Interviewer: The target is isochorismatase: MSQGKLIYDIADFYAEIAAILRITTEELAEFESPQEAGVDSVRLLTLSEKWRKRGIDVSFMELAERPGFTAWWELLSARMPVTECEHP
The starting binder is a nanobody, numbered sequentially along its chain: QVQLQESGGGLVQPGGSLRLSCAASGLISGINAFSWYRQAPGKERELVATTDNGTGRTQYADSVKGRFTISRDNAKNTVSLQMNSLKPEDTAVYYCNLFVIGRGSANRYWGQGTQVTVSS

A model of the two together, with the target as the first chain:
């Protein structure tokens, strides 16, 4: 269920990755990629599932084939729900 | 290290328009997002619009979609909020926010705010 925040911005993206790695966003900022920071297959699957629950339809494989935070953010941004998702 | 200065607030009648601007001084290095927040009297501050330098994608609160447009000029390190079809419920202090991450740091910067009043 939604936690009441309708906008998912780049700060939220970094915070979510940092949280699953159990580090701060400052610590995450030291790395050039999620893989370098320690996002393994289990964490990648968990992240993909969390994003899907937000309506951001990305898969494990799509994330795995993309190097770097920017490529991930570009993918997520392209898949974010629009206003139409509020209507059945 | 980074300072934000808003401008463009004021008093306007319902149905009118205003354009807010926010200029960032200082060096912005890394991935970043500019955002506009607003806070009406007695209410929590709310995120209104945001855009980032990675994708350039814009996102808006439902209450302002179709009426407000965020835009940024990376060369000038400015962000603007064009507010059309203003309503009394848009009355608030509007704050510019910058989030920057990279090179071992993550920071948020806030402007002092600019008052927007929509009064019939």
């Amino acid at each position: 269920m939604s936690q009441g925040k309708l906008i998912y911005d780049i700060a939220d993206f970094y915070a979510e990755i940092a949280a699953i790695l159990r580090i701060t966003t400052e610590e995450l900022a030291e790395f050039e990629s999620p893989q370098e920071a320690g996002v393994d297959s289990v964490r990648l699957l968990t992240l993909s599932e969390k994003w899907r629950k937000r309506g951001i339809d990305v898969s494990f494989m799509e994330l795995a084939e993309r190097p770097g935070f920017t490529a991930w953010w570009e993918l997520l941004s392209a898949r974010m729900p629009v206003t139409e998702c509020e209507h059945p | 290290q980074v300072q934000l200065q808003e401008s463009g607030g004021g008093l306007v009648q319902p149905g009118g328009s205003l354009r807010l601007s926010c200029a960032a001084s200082g060096l912005i290095s890394g991935i970043n997002a500019f955002s506009w927040y607003r806070q009406a009297p007695g209410k929590e501050r709310e995120l209104v619009a945001t855009t980032d330098n990675g994708t350039g994608r814009t996102q808006y609160a439902d209450s302002v979609k179709g009426r407000f447009t965020i835009s940024r000029d990376n060369a000038k390190n400015t962000v603007s909020l064009q507010m059309n079809s203003l309503k009394p419920e848009d009355t608030a202090v509007y704050y510019c926010n910058l989030f920057v991450i990279g090179r071992g740091s993550a920071n948020r910067y806030w402007g002092q705010g600019t008052q927007v009043t929509v009064s019939s």
How does it sit?

Designer: Every structure and binding change here comes from computation, not lab measurement. The binder's CDR3 lies against the target's helical residues I10, A11, Y14, T25, E26 and A29, while I31 in CDR1 also meets I10 and Y14. CDR2 reaches the target's W73, E74 and S77, and joins the framework along the loop holding L6, I7 and Y8.

Interviewer: What happens to affinity when G102A and G104D enter the binder together?

Designer: Predicted affinity falls sharply. Both sit in CDR3, where G102 grazes the target's A29 and G104 makes a backbone hydrogen bond with it. The mutant has no reliable pose. The loop may need glycine's flexibility, but this pair cannot separate the swaps.

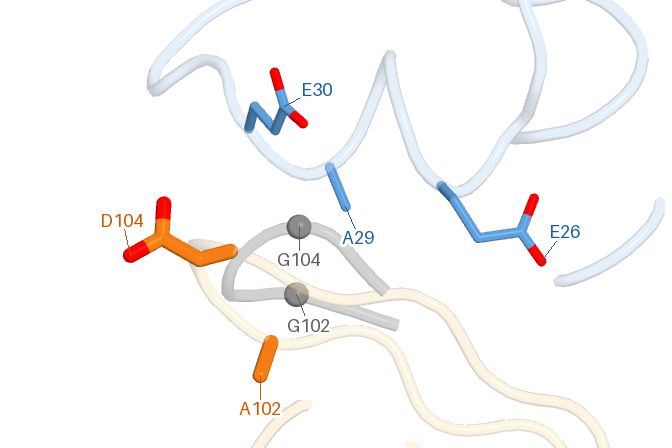
G104D and G102A near the target's E26, A29 and E30, with old side chains gray, new ones orange and target residues blue. The close-ups each come from a single predicted structure, whose polar contacts are dashed; the text counts only contacts that most of the models share.

Interviewer: Does T55K in CDR2 strengthen or weaken the complex?

Designer: It is predicted to weaken it. Threonine rests against the target's E74 and S77, and with lysine the placement becomes uncertain. A compact side chain may matter more than a charge complementary to E74.

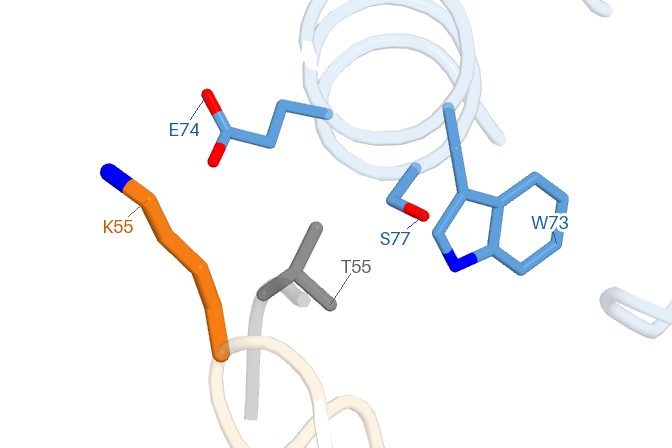
T55K beside the target's W73, E74 and S77.

Interviewer: Would the binder bind better or worse after R57K with R108I?

Designer: Far worse, by prediction. R57 in CDR2 contacts the target's S77 and hydrogen-bonds to its backbone, while R108 in CDR3 brushes D9 and A11. No dependable complex emerges. Losing either arginine's reach and hydrogen-bonding capacity could be responsible.

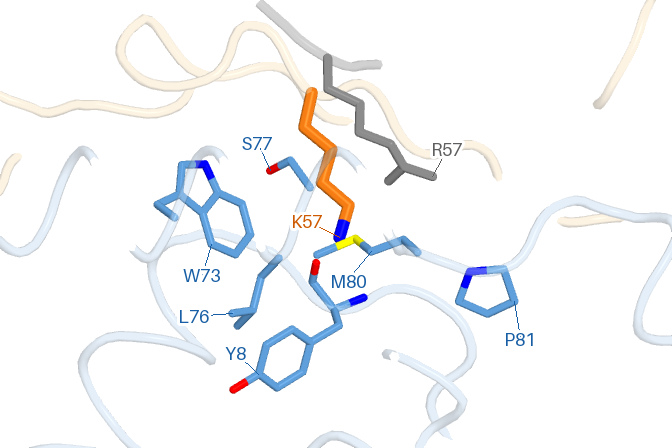
R57K, laid onto the earlier pose, with the target's W73, S77, M80 and P81.

Interviewer: Assess what I101L in CDR3 does to binding.

Designer: Predicted binding suffers badly. Isoleucine sits against the target's Y14 and A29, whereas the leucine mutant finds no settled position. The two are equally large but branch differently, so shape probably matters here.

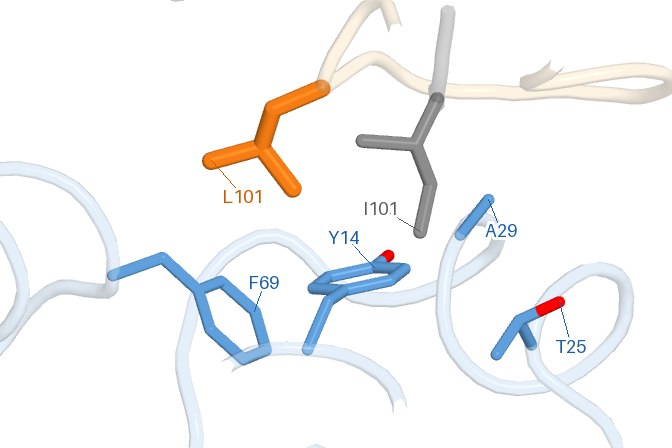
I101L among the target's Y14, T25 and A29.

Interviewer: Should I worry about S105I?

Designer: No, it is expected to enhance binding, and it becomes the running best. This CDR3 serine lightly touches the target's E26 and A29, and isoleucine only skims A29. The contacts don't explain the gain.

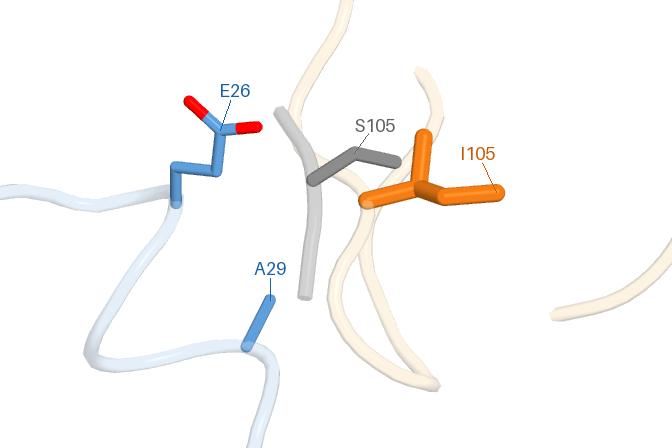
S105I near the target's E26 and A29.

Interviewer: Does adding A33F make the binder stick better?

Designer: No, modelled binding is much worse than for the running best. This CDR1 alanine just reaches the target's I10, and phenylalanine leaves the pose unresolved. There may be no room for a ring.

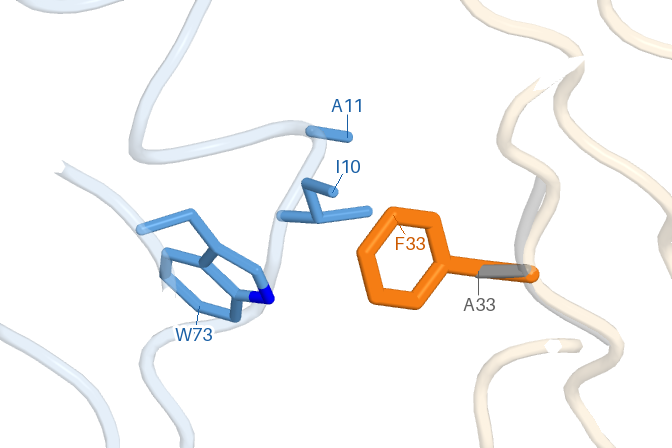
A33F, laid onto the earlier pose, with the target's I10, A11 and W73.

Interviewer: How does affinity respond to G102Y?

Designer: Computed affinity drops steeply. The light touch on the target's A29 gives way to an uncertain complex. This swap stands alone, suggesting that the loop depends on glycine's small size or backbone freedom here.

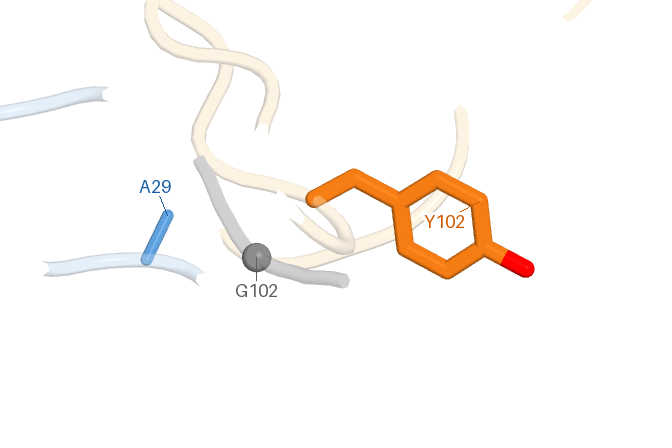
G102Y beside the target's A29.

Interviewer: Is the complex stronger or weaker with A33P?

Designer: Much weaker in the prediction, with no trustworthy pose to replace alanine's slight contact with the target's I10. Proline restricts the backbone and removes its amide hydrogen. Taken with phenylalanine, that suggests this position tolerates neither bulk nor distortion.

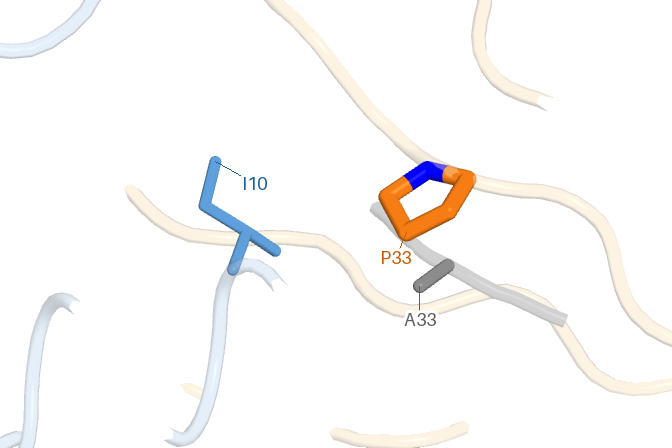
A33P beside the target's I10.

Interviewer: Would binding be better or worse after A106L?

Designer: Far worse, the prediction says. This CDR3 alanine nestles against the target's T25 and E26, and the leucine mutant cannot be placed with any certainty. The space may fit little more than a methyl group.

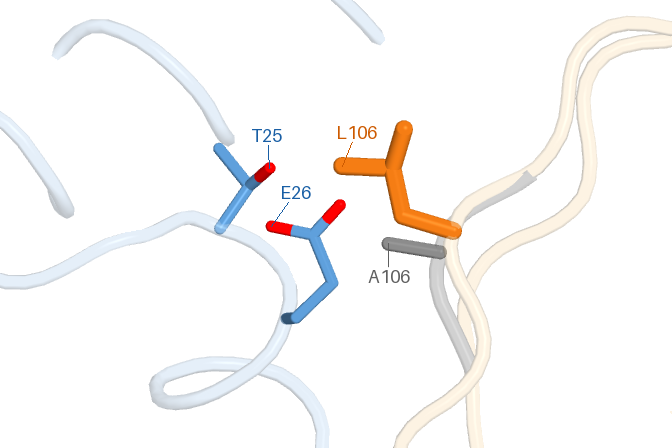
A106L against the target's T25 and E26.

Interviewer: What is your assessment of R57T?

Designer: Predicted binding suffers. In the running best, arginine lies along the target's S77 and M80 and hydrogen-bonds to the backbone of P81. Threonine keeps only a faint touch on S77, presumably being too short for the rest. The binder's T55 gains contact with the target's W73, evidently too little to compensate.

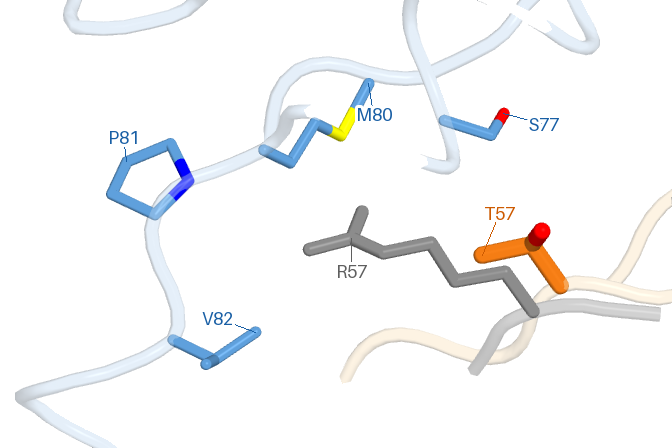
R57T with the target's S77, M80 and P81.

Interviewer: Is G104L any cause for concern?

Designer: Yes, binding is predicted to worsen greatly. Glycine's backbone bonds to that of the target's A29, but leucine yields no credible arrangement. As with the earlier aspartate, a side chain may obstruct that close approach, though only leucine is seen alone.

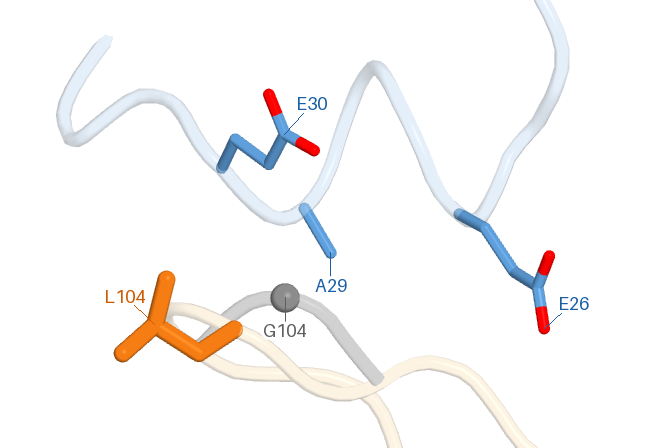
G104L near the target's E26, A29 and E30.

Interviewer: Does A106T help the binder hold on?

Designer: No, computed binding is far poorer. Alanine's fit against the target's T25 and E26 gives way to an unreliable pose. Threonine is smaller than leucine, so even modest branching seems too much.

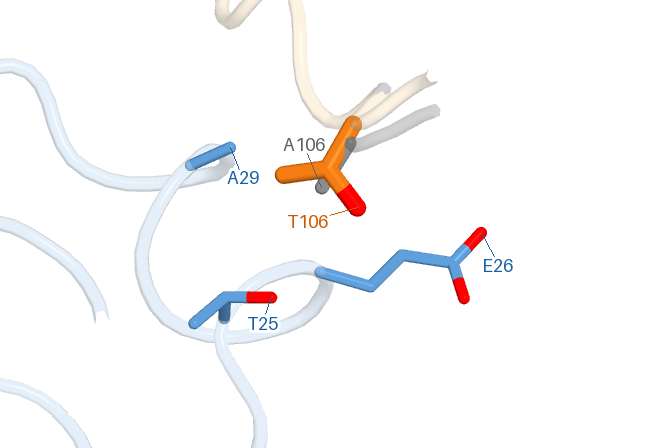
A106T with the target's T25, E26 and A29.

Interviewer: What happens to affinity with T50L in CDR2?

Designer: It is expected to fall a long way. Threonine only brushes the target's I7 and D9, yet leucine leaves the binding mode undetermined. A larger, wholly nonpolar group may be awkward beside the charged D9, but such light contacts settle little.

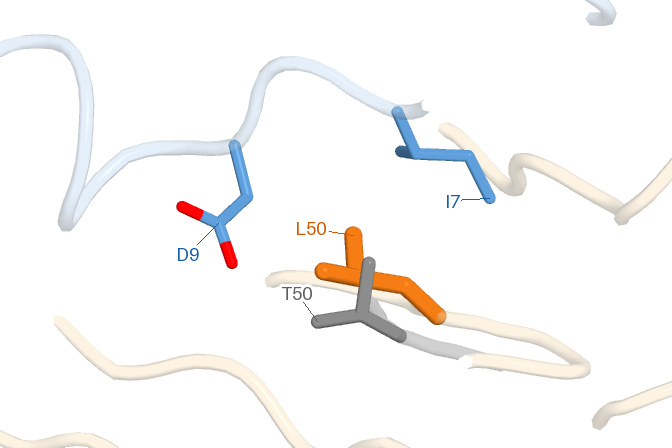
T50L near the target's I7 and D9.

Interviewer: Does I101Y strengthen or weaken the complex?

Designer: It strengthens the modelled complex greatly, and joins S105I in the running best. Tyrosine keeps isoleucine's contacts with the target's Y14 and A29, adds T25, and hydrogen-bonds to the backbone of L28 and A29. The binder's D52 also gains packing against the target's I10 and W73. A flat ring with a polar tip plausibly supplies a fit and bonding that neither isoleucine nor leucine can.

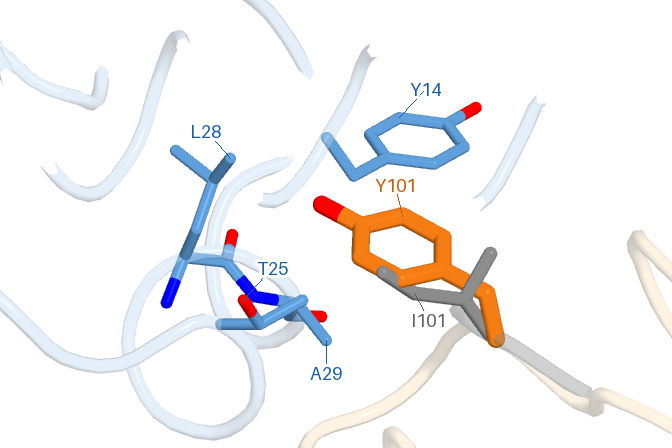
I101Y among the target's Y14, T25, L28 and A29.

Interviewer: Would the binder do better or worse after I105P?

Designer: Its predicted binding is far worse than the running best's. Isoleucine here makes only glancing contact with the target's E26 and A29, yet proline produces no convincing pose. It may distort the backbone next to the binder's hydrogen-bonded G104.

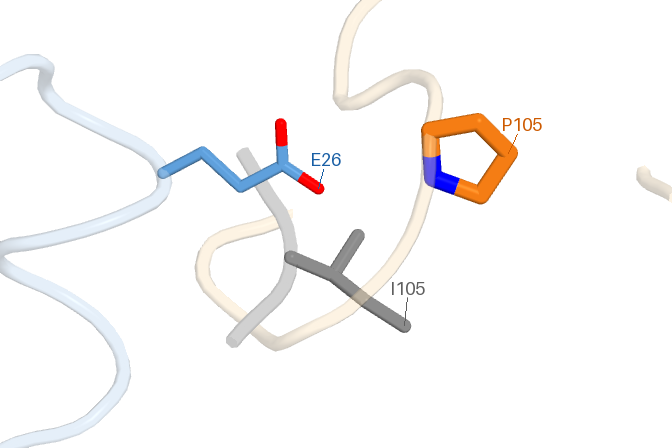
I105P, laid onto the earlier pose, near the target's E26.

Interviewer: Assess the effect of A106N on binding.

Designer: Binding suffers heavily in the prediction, and no clear placement replaces alanine's contact with the target's T25 and E26. Nonpolar leucine and polar threonine and asparagine all fare badly, which points to size as the limit.

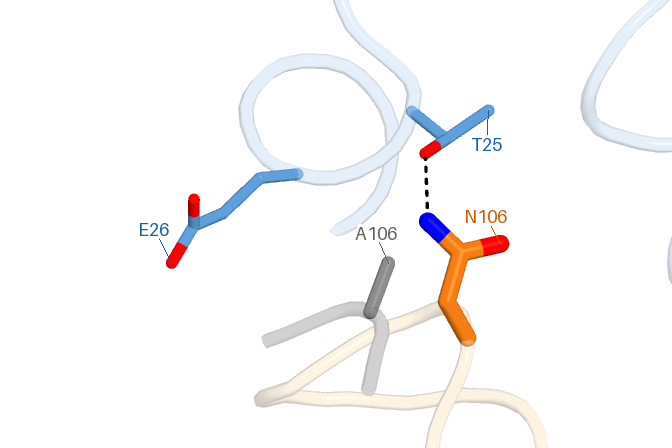
A106N against the target's T25 and E26.

Interviewer: Should I worry about I28T together with G54A?

Designer: No, the pair is predicted to enhance binding, and both swaps are kept. The binder's position 28, in CDR1, has no consistent target contact before or after. In CDR2, G54 grazes the target's E74, while alanine also lightly meets I10, T70 and W73. The binder's F99 gains contact with the target's Y14. The added methyl may fill a small gap, but neither swap can be credited alone.

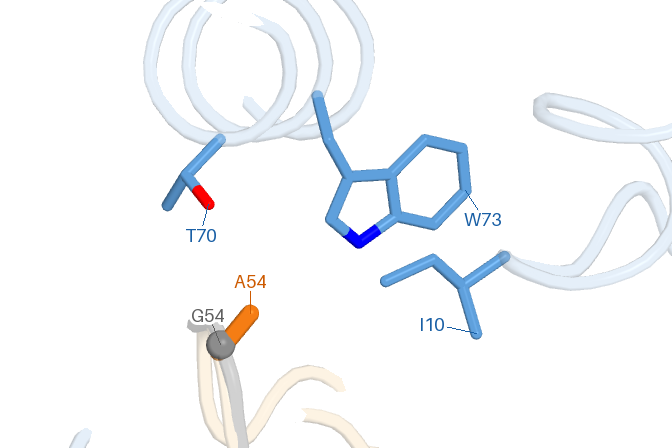
G54A near the target's I10, T70 and W73.

Interviewer: Which design comes out best overall?

Designer: The one carrying I28T, G54A, I101Y and S105I. Its interface is confidently modelled, and its predicted binding is far better than the start's.
Its sequence is: QVQLQESGGGLVQPGGSLRLSCAASGLTSGINAFSWYRQAPGKERELVATTDNATGRTQYADSVKGRFTISRDNAKNTVSLQMNSLKPEDTAVYYCNLFVYGRGIANRYWGQGTQVTVSS

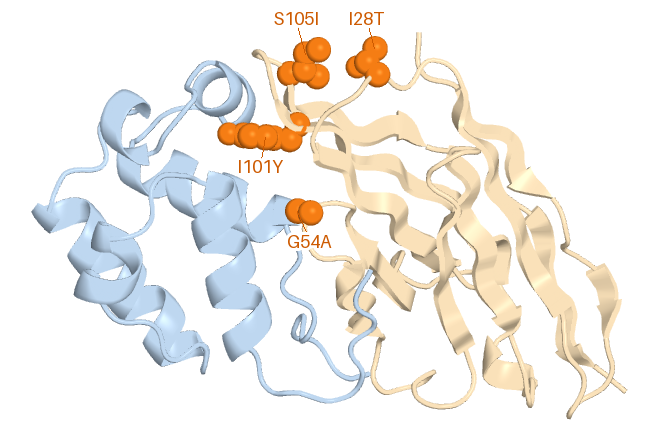
The whole final complex, target pale blue and binder pale orange, with side chains that differ from the start as orange spheres.

Interviewer: What does this target want from a binder?

Designer: The predictions favor aromatic residues in CDR3: F99 against the target's I10, A11 and Y14, and tyrosine at 101, which combines packing with hydrogen bonds to the target's backbone. They favor glycine at 102 and 104, with the backbones of R103 and G104 bonding to the target's A29, then isoleucine at 105 and alanine at 106. In the final model, the binder's R108 also forms a salt bridge with the target's D9.

In CDR2, they favor a compact threonine at 55 and a long arginine at 57, reaching the target's S77 and M80. The binder's D52 and Q59 hydrogen-bond to the target's W73 and Y8 backbone respectively, while framework L47, D62 and K65 meet its I7, L6 and T83, though no swap probes those five. The predictions discourage added bulk at binder positions 33, 50, 55, 102, 104 and 106, proline at 33 or 105, leucine at 101, and a short side chain at 57.